Shaping a minibinder for a Pseudomonas HEPN domain protein

A tryptophan on one of the target's helices is the landmark of this binding site, which also takes in other helical residues and a loop at the end of the chain. The target is a Cthe-2314-like HEPN domain-containing protein from Pseudomonas, and its partner is an 84-residue minibinder. All structures and binding outcomes here are computed predictions, not laboratory measurements.

The target sequence: MSNDDFKPREPFSIDWLRPYNLGPSDEHLHAMGQFIVNYSAVEWQISELFAFFLKMPVSESQKLSVEANISMAGMIRYVQGRIADSKISDQQAADDLLLTLKTFDAVSALRHKIVHWQWGLNEGPTATLTDLIKPKNSKKSNATLKIDELRDQCLKLMRILQAISMNGQIIRGIRTRAQILEIHKDTSPEKLFRP

The starting binder: MTRLDLPDGSIVFAEVEPVPGTDNWRAFIEVTSPSGQVFQTELVDDDLDALKAKGVDFIHASIWTAETNDQFRDLLDEATGRRR

In silico complex, binder last:
Amino acid sequence: MSNDDFKPREPFSIDWLRPYNLGPSDEHLHAMGQFIVNYSAVEWQISELFAFFLKMPVSESQKLSVEANISMAGMIRYVQGRIADSKISDQQAADDLLLTLKTFDAVSALRHKIVHWQWGLNEGPTATLTDLIKPKNSKKSNATLKIDELRDQCLKLMRILQAISMNGQIIRGIRTRAQILEIHKDTSPEKLFRP
Amino acid sequence: MTRLDLPDGSIVFAEVEPVPGTDNWRAFIEVTSPSGQVFQTELVDDDLDALKAKGVDFIHASIWTAETNDQFRDLLDEATGRRR
């Protein structure tokens, strides 16, 4: 007869990565979280441009946008119009910023699917998103999303963020183009990627 | 592995290597901002010049993302009244 008949149970360890087994793979869950965070950072930079053209602090323009129910799409349109109407001395910064805002606005369709469509379980590296509530075409209201494609969108949002921040600072007079070039100095491919 | 210290105080570690048995190249990149934020990625491309350009793009994006995070933190401190 063993004196070890009673053993305290070991404490349960919760796997907080998958506590509820809902949605796509762990990799997709992480990448969609990163996508949402990257997307919101771009929105913040756009809000800073919005405040700049309104000639008010960001805290005050935030209050205005809440009280007047101004959407991110509305902020983008306002900023685009102000850039077009203003005498911006660095024309390349203005053109690049306008193009980047258009590119970001186009990403909103993917964000809409990630947030509002139903995630299916993965089949290999691919997840399916489906509009189950109001499909316009009963056959074709879905999209597939490979993990590599989602990760590429996260990187695209980081590049959009850089472009909006950089060109926005030039337009706002925070940094000159020469100061920007100094920040990027020493990042040439030859210096960074030696065999 | 290459280490570069950037003018803003960021530190970059980068490495590129061919992928055996394929036509691909692989790059590993880590950027550490002056405030201690860390950005890491792996890039793969069969065009070495394009891979290097994507790597430079990631480094630039990381620098500006870190600055954005610092600015957001400052805004939150102001909004919560952490100054007297």

The binder presents a long helix, supported by four strands. Each mutant is built on the best design so far, called the current lead, and compared with it.

Suppose T65M were present in the binder's helix. Would predicted binding be poorer? No, it is better. Thr65 touches only the target's Leu161, whereas Met65 keeps that contact and also reaches Asn38, Ala41 and Met158. The long, flexible, nonpolar side chain probably fills space that threonine leaves empty. This mutant becomes the current lead.

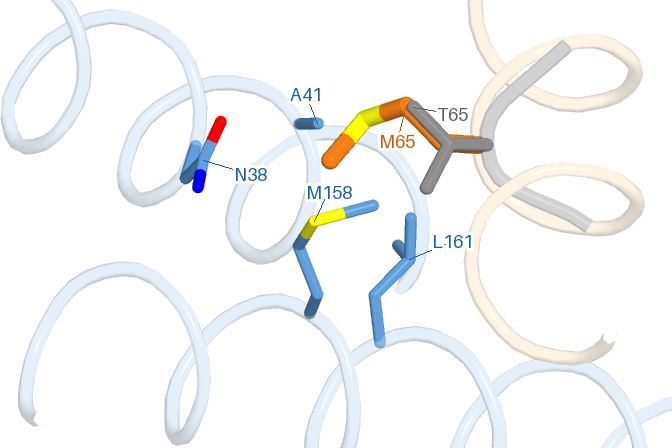
T65M, with the old side chain in gray, the new one in orange, and target residues Asn38, Ala41, Met158 and Leu161 in blue. Only one of the repeated predictions is pictured each time, with dashes for its possible hydrogen bonds; the text goes by what most predictions agree on, which may be fewer bonds.

Does the P7Y mutant hold on to the target more tightly? Seemingly not; its predicted grip loosens greatly. Pro7 sits in a binder loop against the target's Asp186. With tyrosine there, the binder cannot be placed reliably, so there are no new contacts to inspect. Proline may set the loop's shape, or the aromatic ring may lack room. Pro7 stays.

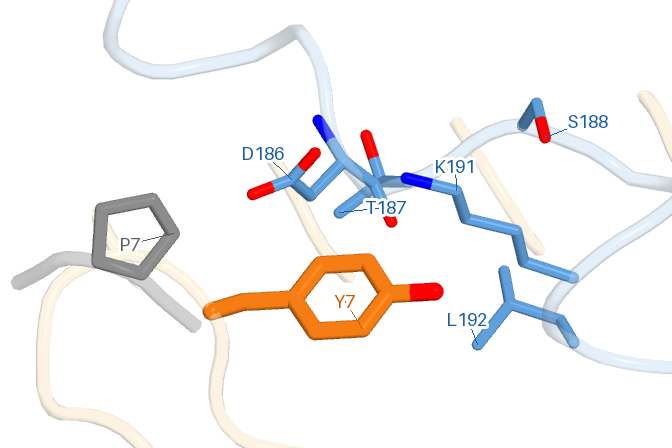
P7Y laid onto the earlier design's pose, near target residues Asp186, Thr187, Ser188, Lys191 and Leu192.

If we make D57T in the helix, do we lose affinity? Yes, predicted affinity falls. Both side chains lie against the target's Arg159, but threonine lacks the negative charge that complements arginine, which may explain the decline. Elsewhere, the binder's Thr2 loses its hydrogen bond to the backbone of target Leu192. We keep Asp57.

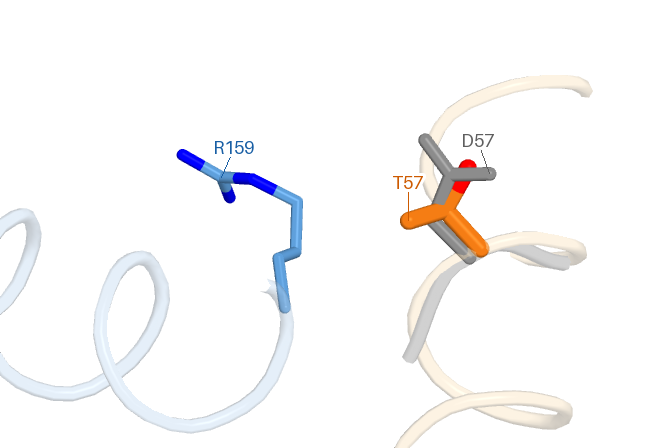
D57T beside the target's Arg159.

Briefly, what does A14E/K52Q/W64Y do to predicted binding? It impairs it severely. In the current lead, Ala14 on the second strand and Lys52 on the helix both meet the target's Phe193, and Lys52 also meets Pro189. The binder's Trp64 nestles among target residues Gln162, Ser165, Met166, Gln169 and Ile180 and hydrogen-bonds to His184. The mutant has no dependable bound arrangement. A charge beside a phenyl ring could be costly, as could a smaller ring at position 64, but no single substitution can be blamed. None is kept.

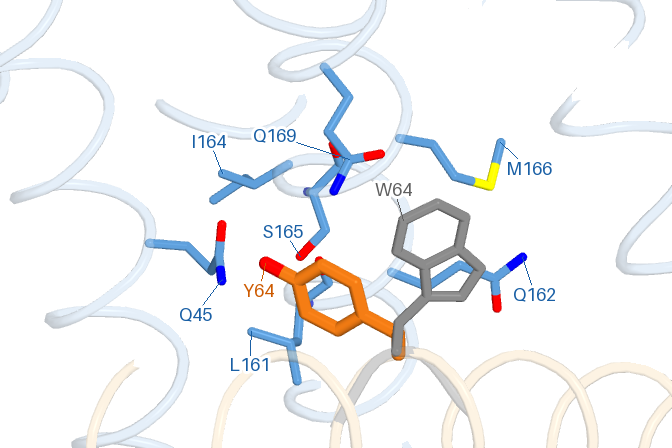
W64Y laid onto the earlier design's pose, among target residues including Gln162, Ser165, Met166 and Gln169.

Does A61L/W64S/E67Q retain, exceed or fall short of the current lead's binding? It is predicted to fall far short. All three positions are on the helix. The binder's Ala61 rests on target Met158, its backbone hydrogen-bonded to Gln162, while binder Glu67 forms a hydrogen bond with target Gln169 and a salt bridge with Arg175. The mutant's placement is uncertain. Leucine may crowd the interface, serine gives up the broad tryptophan ring, and glutamine removes a charge, but their effects cannot be separated. The current lead stands.

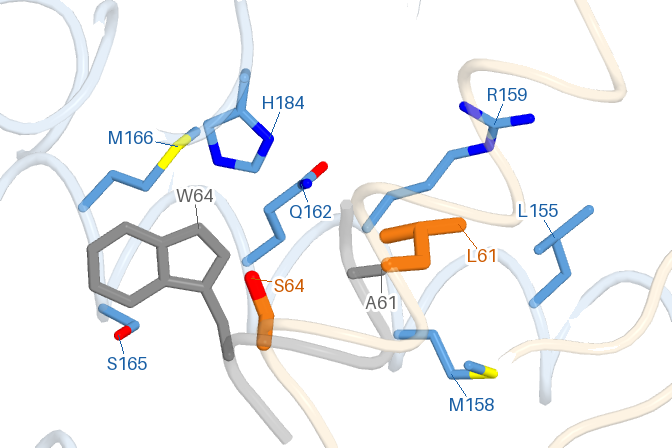
W64S and A61L, with target residues including Met158, Gln162, Met166 and His184.

Is the V12Y mutant a weaker or stronger partner for the target? Apparently neither, as modelled. Val12, on the second strand, only grazes the target's Leu192, and tyrosine makes fuller contact. However, binder Thr2 loses its packing and hydrogen bond with that leucine, and binder Thr68 parts from target Trp44. Gains and losses may cancel, and the substitution is left behind.

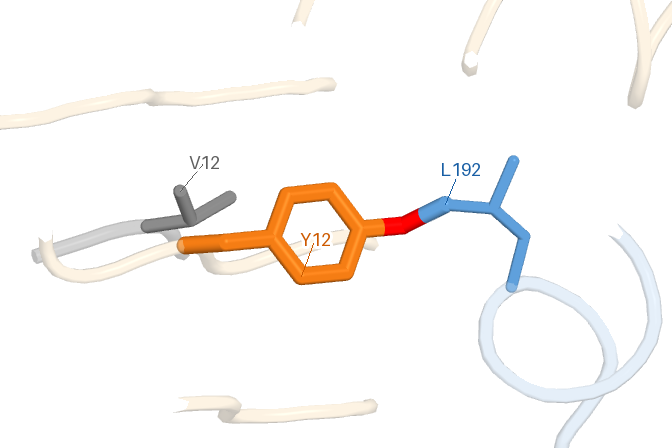
V12Y next to the target's Leu192.

Suppose A14Y were present. Would this be a poorer binder? No, it is predicted to be about as good as before. Like alanine, tyrosine touches the target's Phe193, and it adds packing against Leu192 and a hydrogen bond to that residue's backbone. Meanwhile, binder Thr2 lets go of target Leu192, and binder Lys52 of target Pro189. A large ring seems to fit here, but only by trading contacts. Ala14 remains.

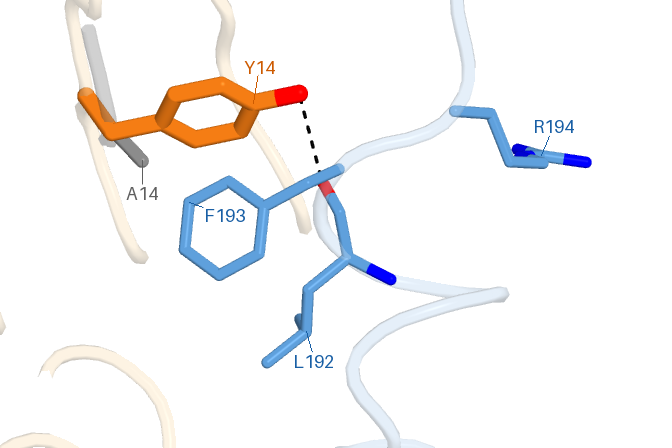
A14Y with target residues Leu192, Phe193 and Arg194.

Does the L75H mutant hold on to the target more tightly? Seemingly yes, according to the prediction. Leu75, toward the end of the binder's helix, lies against the landmark tryptophan, target Trp44. Histidine preserves this contact and reaches the target's Val58, although binder Leu4 slips off target Leu192. A flat, polar ring may suit this edge of the site better than a purely greasy side chain. The current lead now carries T65M/L75H.

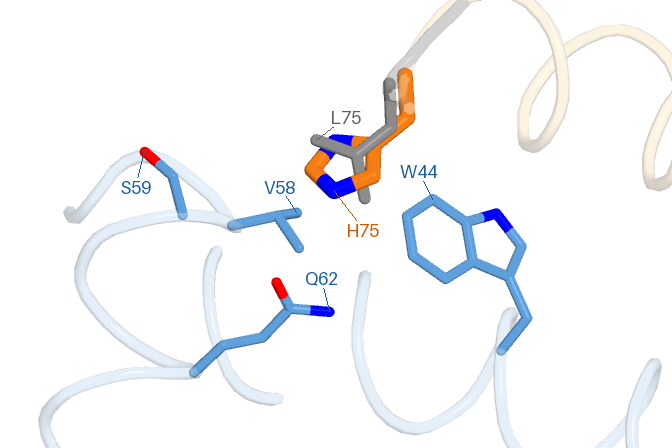
L75H with target residues Trp44, Val58, Ser59 and Gln62.

If we make F72I, do we lose affinity? No, computed affinity is kept. Either side chain at this helix position leans on the target's Trp44, suggesting that a nonpolar surface suffices without an aromatic ring. The binder's Phe39 picks up a contact with target Met158, but with no clear gain overall, the current lead is unchanged.

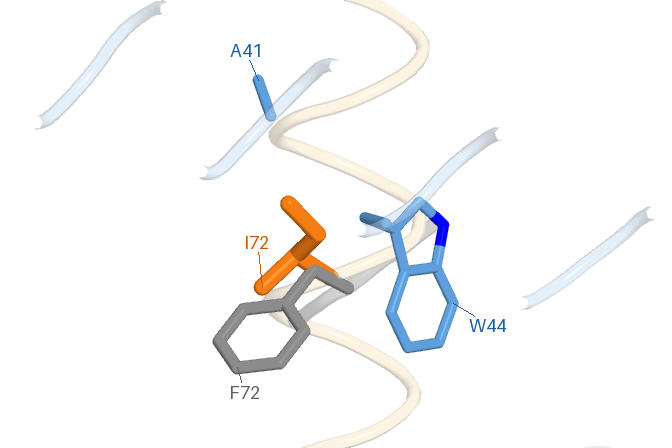
F72I beside target residues Ala41 and Trp44.

In short, how does V12A/I59V/F72I affect predicted binding? It improves it. Binder position 12 still only brushes target Leu192, and position 72 still meets target Trp44. On the helix, Val59 touches the target's Thr187 as well as Leu192, which Ile59 already reaches. Elsewhere, binder residues Thr2, Leu4 and Ile29 gain contacts with target Arg194, Leu192 and Phe193 respectively, while target Thr187 loses its packing with binder Leu6 and its hydrogen bond with binder His60. Smaller side chains may let the target's terminal loop settle more comfortably. F72I alone is neutral, so the gain presumably involves one or both of the others. All three enter the current lead.

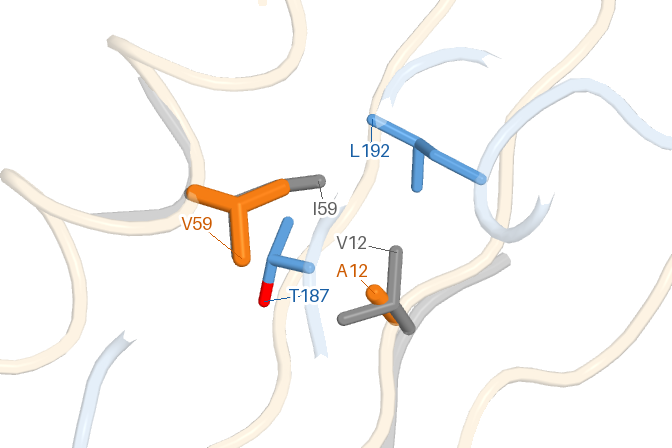
I59V and V12A with target residues Thr187 and Leu192.

Does F58Y retain, exceed or fall short of the current lead's binding? It is expected to retain it. Both rings extend from the binder's helix onto the target's Leu155 and Met158. The added hydroxyl appears neither to help nor to interfere, and Phe58 stays.

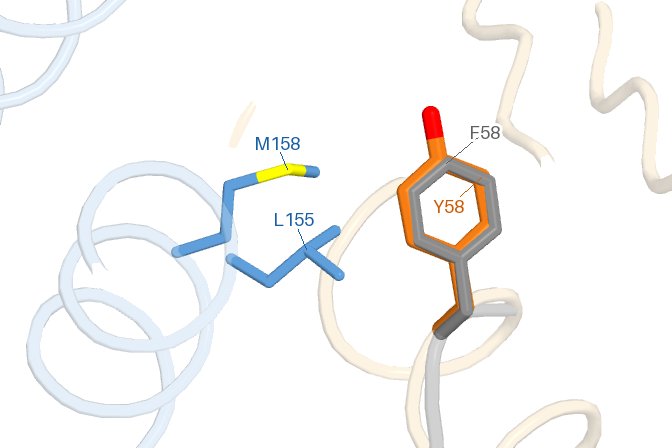
F58Y against target residues Leu155 and Met158.

Is the T41F/V56Y/Q71Y mutant a weaker or stronger partner? Much weaker, the prediction suggests. In the current lead, Thr41 on the fourth strand scarcely reaches target Leu155. On the binder's helix, Val56 fits against the target's Thr187, Ser188 and Pro189, and binder Gln71 hydrogen-bonds to target Gln45. With aromatic rings at all three positions, no convincing complex emerges. Crowding of the target's loop is plausible, as is loss of the hydrogen bond, but neither is tested alone. The mutant is set aside.

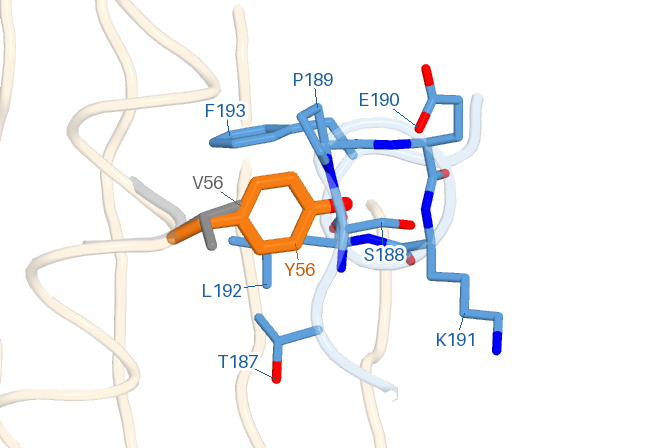
V56Y laid onto the earlier design's pose, beside the target stretch from Thr187 to Phe193.

Suppose L43D were present. Would the binder become poorer? Yes, it is predicted to be far poorer. Leu43, on the fourth strand, makes only glancing contact with the target's Leu155, and the mutant has no trustworthy placement. So faint a contact does not explain so large a loss. Aspartate may instead disturb the binder's own fold, since it suits neither strands nor nonpolar packing. We keep Leu43.

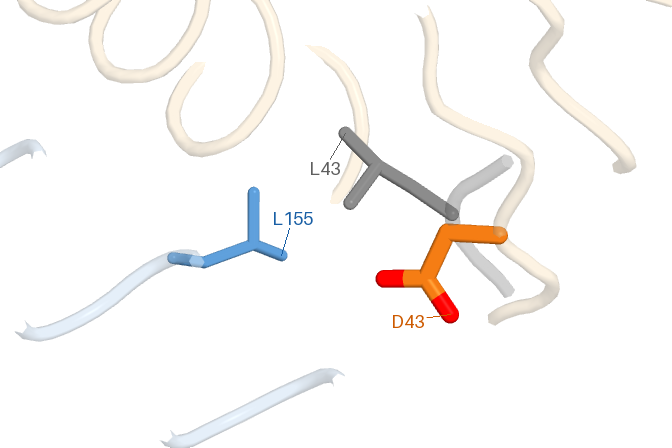
L43D laid onto the earlier design's pose, near the target's Leu155.

Does the A61K mutant hold on more tightly? Seemingly not; its modelled grip loosens sharply. The binder's Ala61 lies against target Met158, close enough for its backbone to hydrogen-bond to Gln162. With lysine, the binder finds no well-defined position. There is probably too little room, which would also fit the earlier mutant containing A61L, and the target's nearby Arg159 may repel the added charge. Ala61 stays.

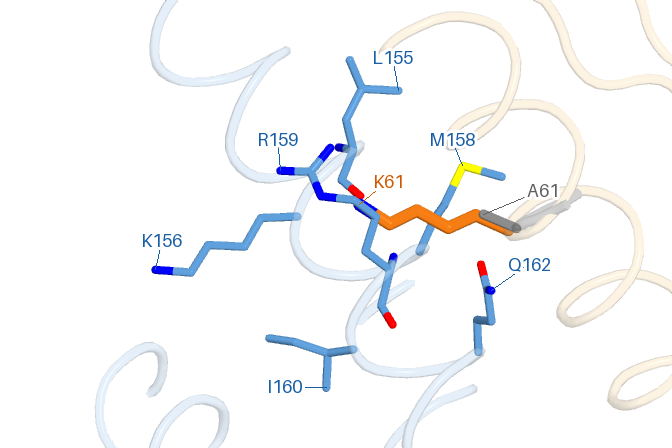
A61K laid onto the earlier design's pose, with target residues including Met158, Arg159 and Gln162.

If we make A14S/V16L/Q71M, do we lose affinity? Yes, predicted affinity falls steeply. In the current lead, Ala14 touches target Leu192 and joins its strand neighbor Val16 against target Phe193, while binder Gln71 hydrogen-bonds to target Gln45. In the mutant the binder shifts, and none of the new residues keeps a consistent contact with the target. Reshaping the seat for the phenylalanine and removing a polar partner could both contribute. None of these substitutions is carried forward.

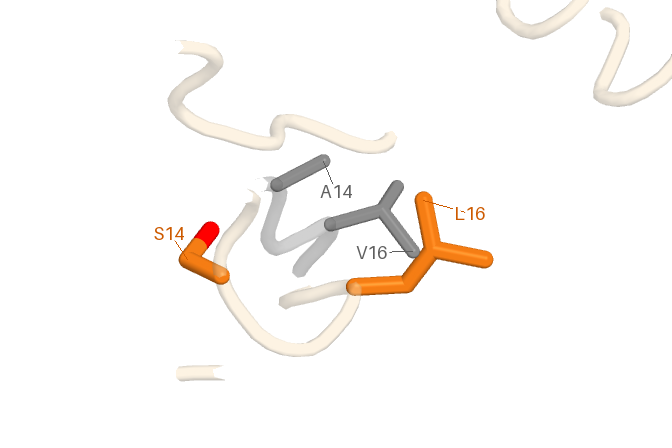
A14S and V16L, with the old binder laid onto the new pose and no target residue close enough to be drawn.

Briefly, what does H60L do to predicted binding? It has no clear effect. His60, on the binder's helix, rests against the target's His184 and Thr187 and hydrogen-bonds to the His184 backbone. Leucine keeps the packing without the bond, and binder Pro7 gains a contact with target Ile183. That hydrogen bond therefore seems dispensable, though the current lead keeps its histidine.

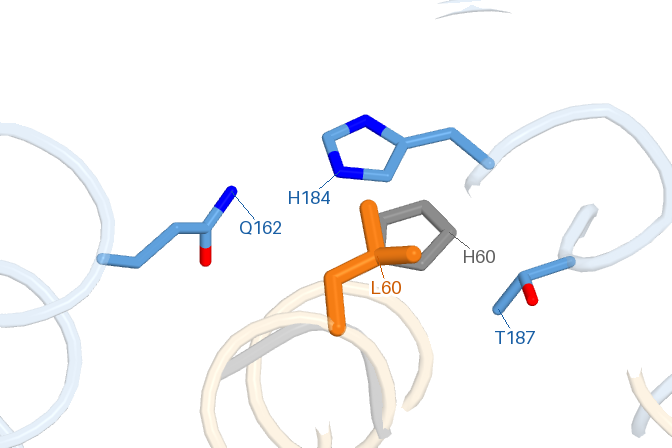
H60L with target residues Gln162, His184 and Thr187.

The best design overall carries V12A/I59V/T65M/F72I/L75H. It is predicted to bind far better than the starting binder, and its interface is modelled with confidence.

Its sequence: MTRLDLPDGSIAFAEVEPVPGTDNWRAFIEVTSPSGQVFQTELVDDDLDALKAKGVDFVHASIWMAETNDQIRDHLDEATGRRR

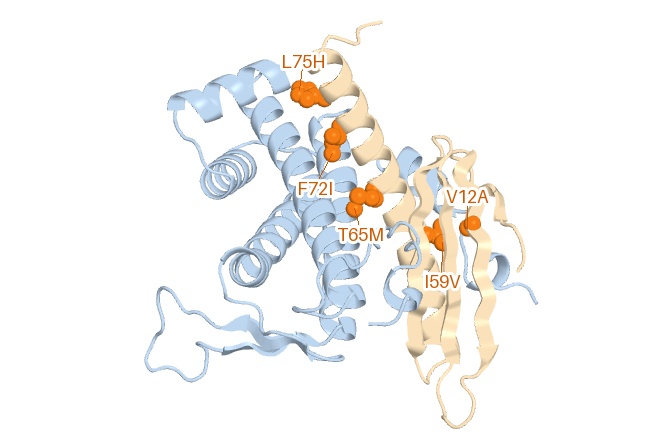
The whole final complex, with the target in pale blue, the binder in pale orange and the side chains that differ from the start as orange spheres.

What, then, does this target want from a binder? Along the binder's helix, the predictions favor a long nonpolar side chain at position 65, reaching target Asn38, Ala41, Met158 and Leu161, with a small residue at 61 and aspartate over threonine at 57. Beside the target's Trp44, they accept phenylalanine or isoleucine at 72 and prefer histidine to leucine at 75, where the final design also hydrogen-bonds to target Gln62. That design retains the broad packing of its Trp64 and the polar contacts of its Glu67 and Gln71, although none of these positions is varied alone.

Against the target's terminal loop, the predictions favor compact nonpolar residues, with the binder's Ala12 and Val59 introduced together with Ile72, and its Ala14, Val16 and Val56 preserved. Tyrosine at binder position 12, 14 or 58 and leucine at 60 are tolerated without evident benefit. The predictions argue against tyrosine in place of the binder's Pro7, aspartate in place of Leu43 and lysine in place of Ala61, and against the combinations that shrink Trp64, add several bulky rings at once or remodel the surface that cradles the target's Phe193.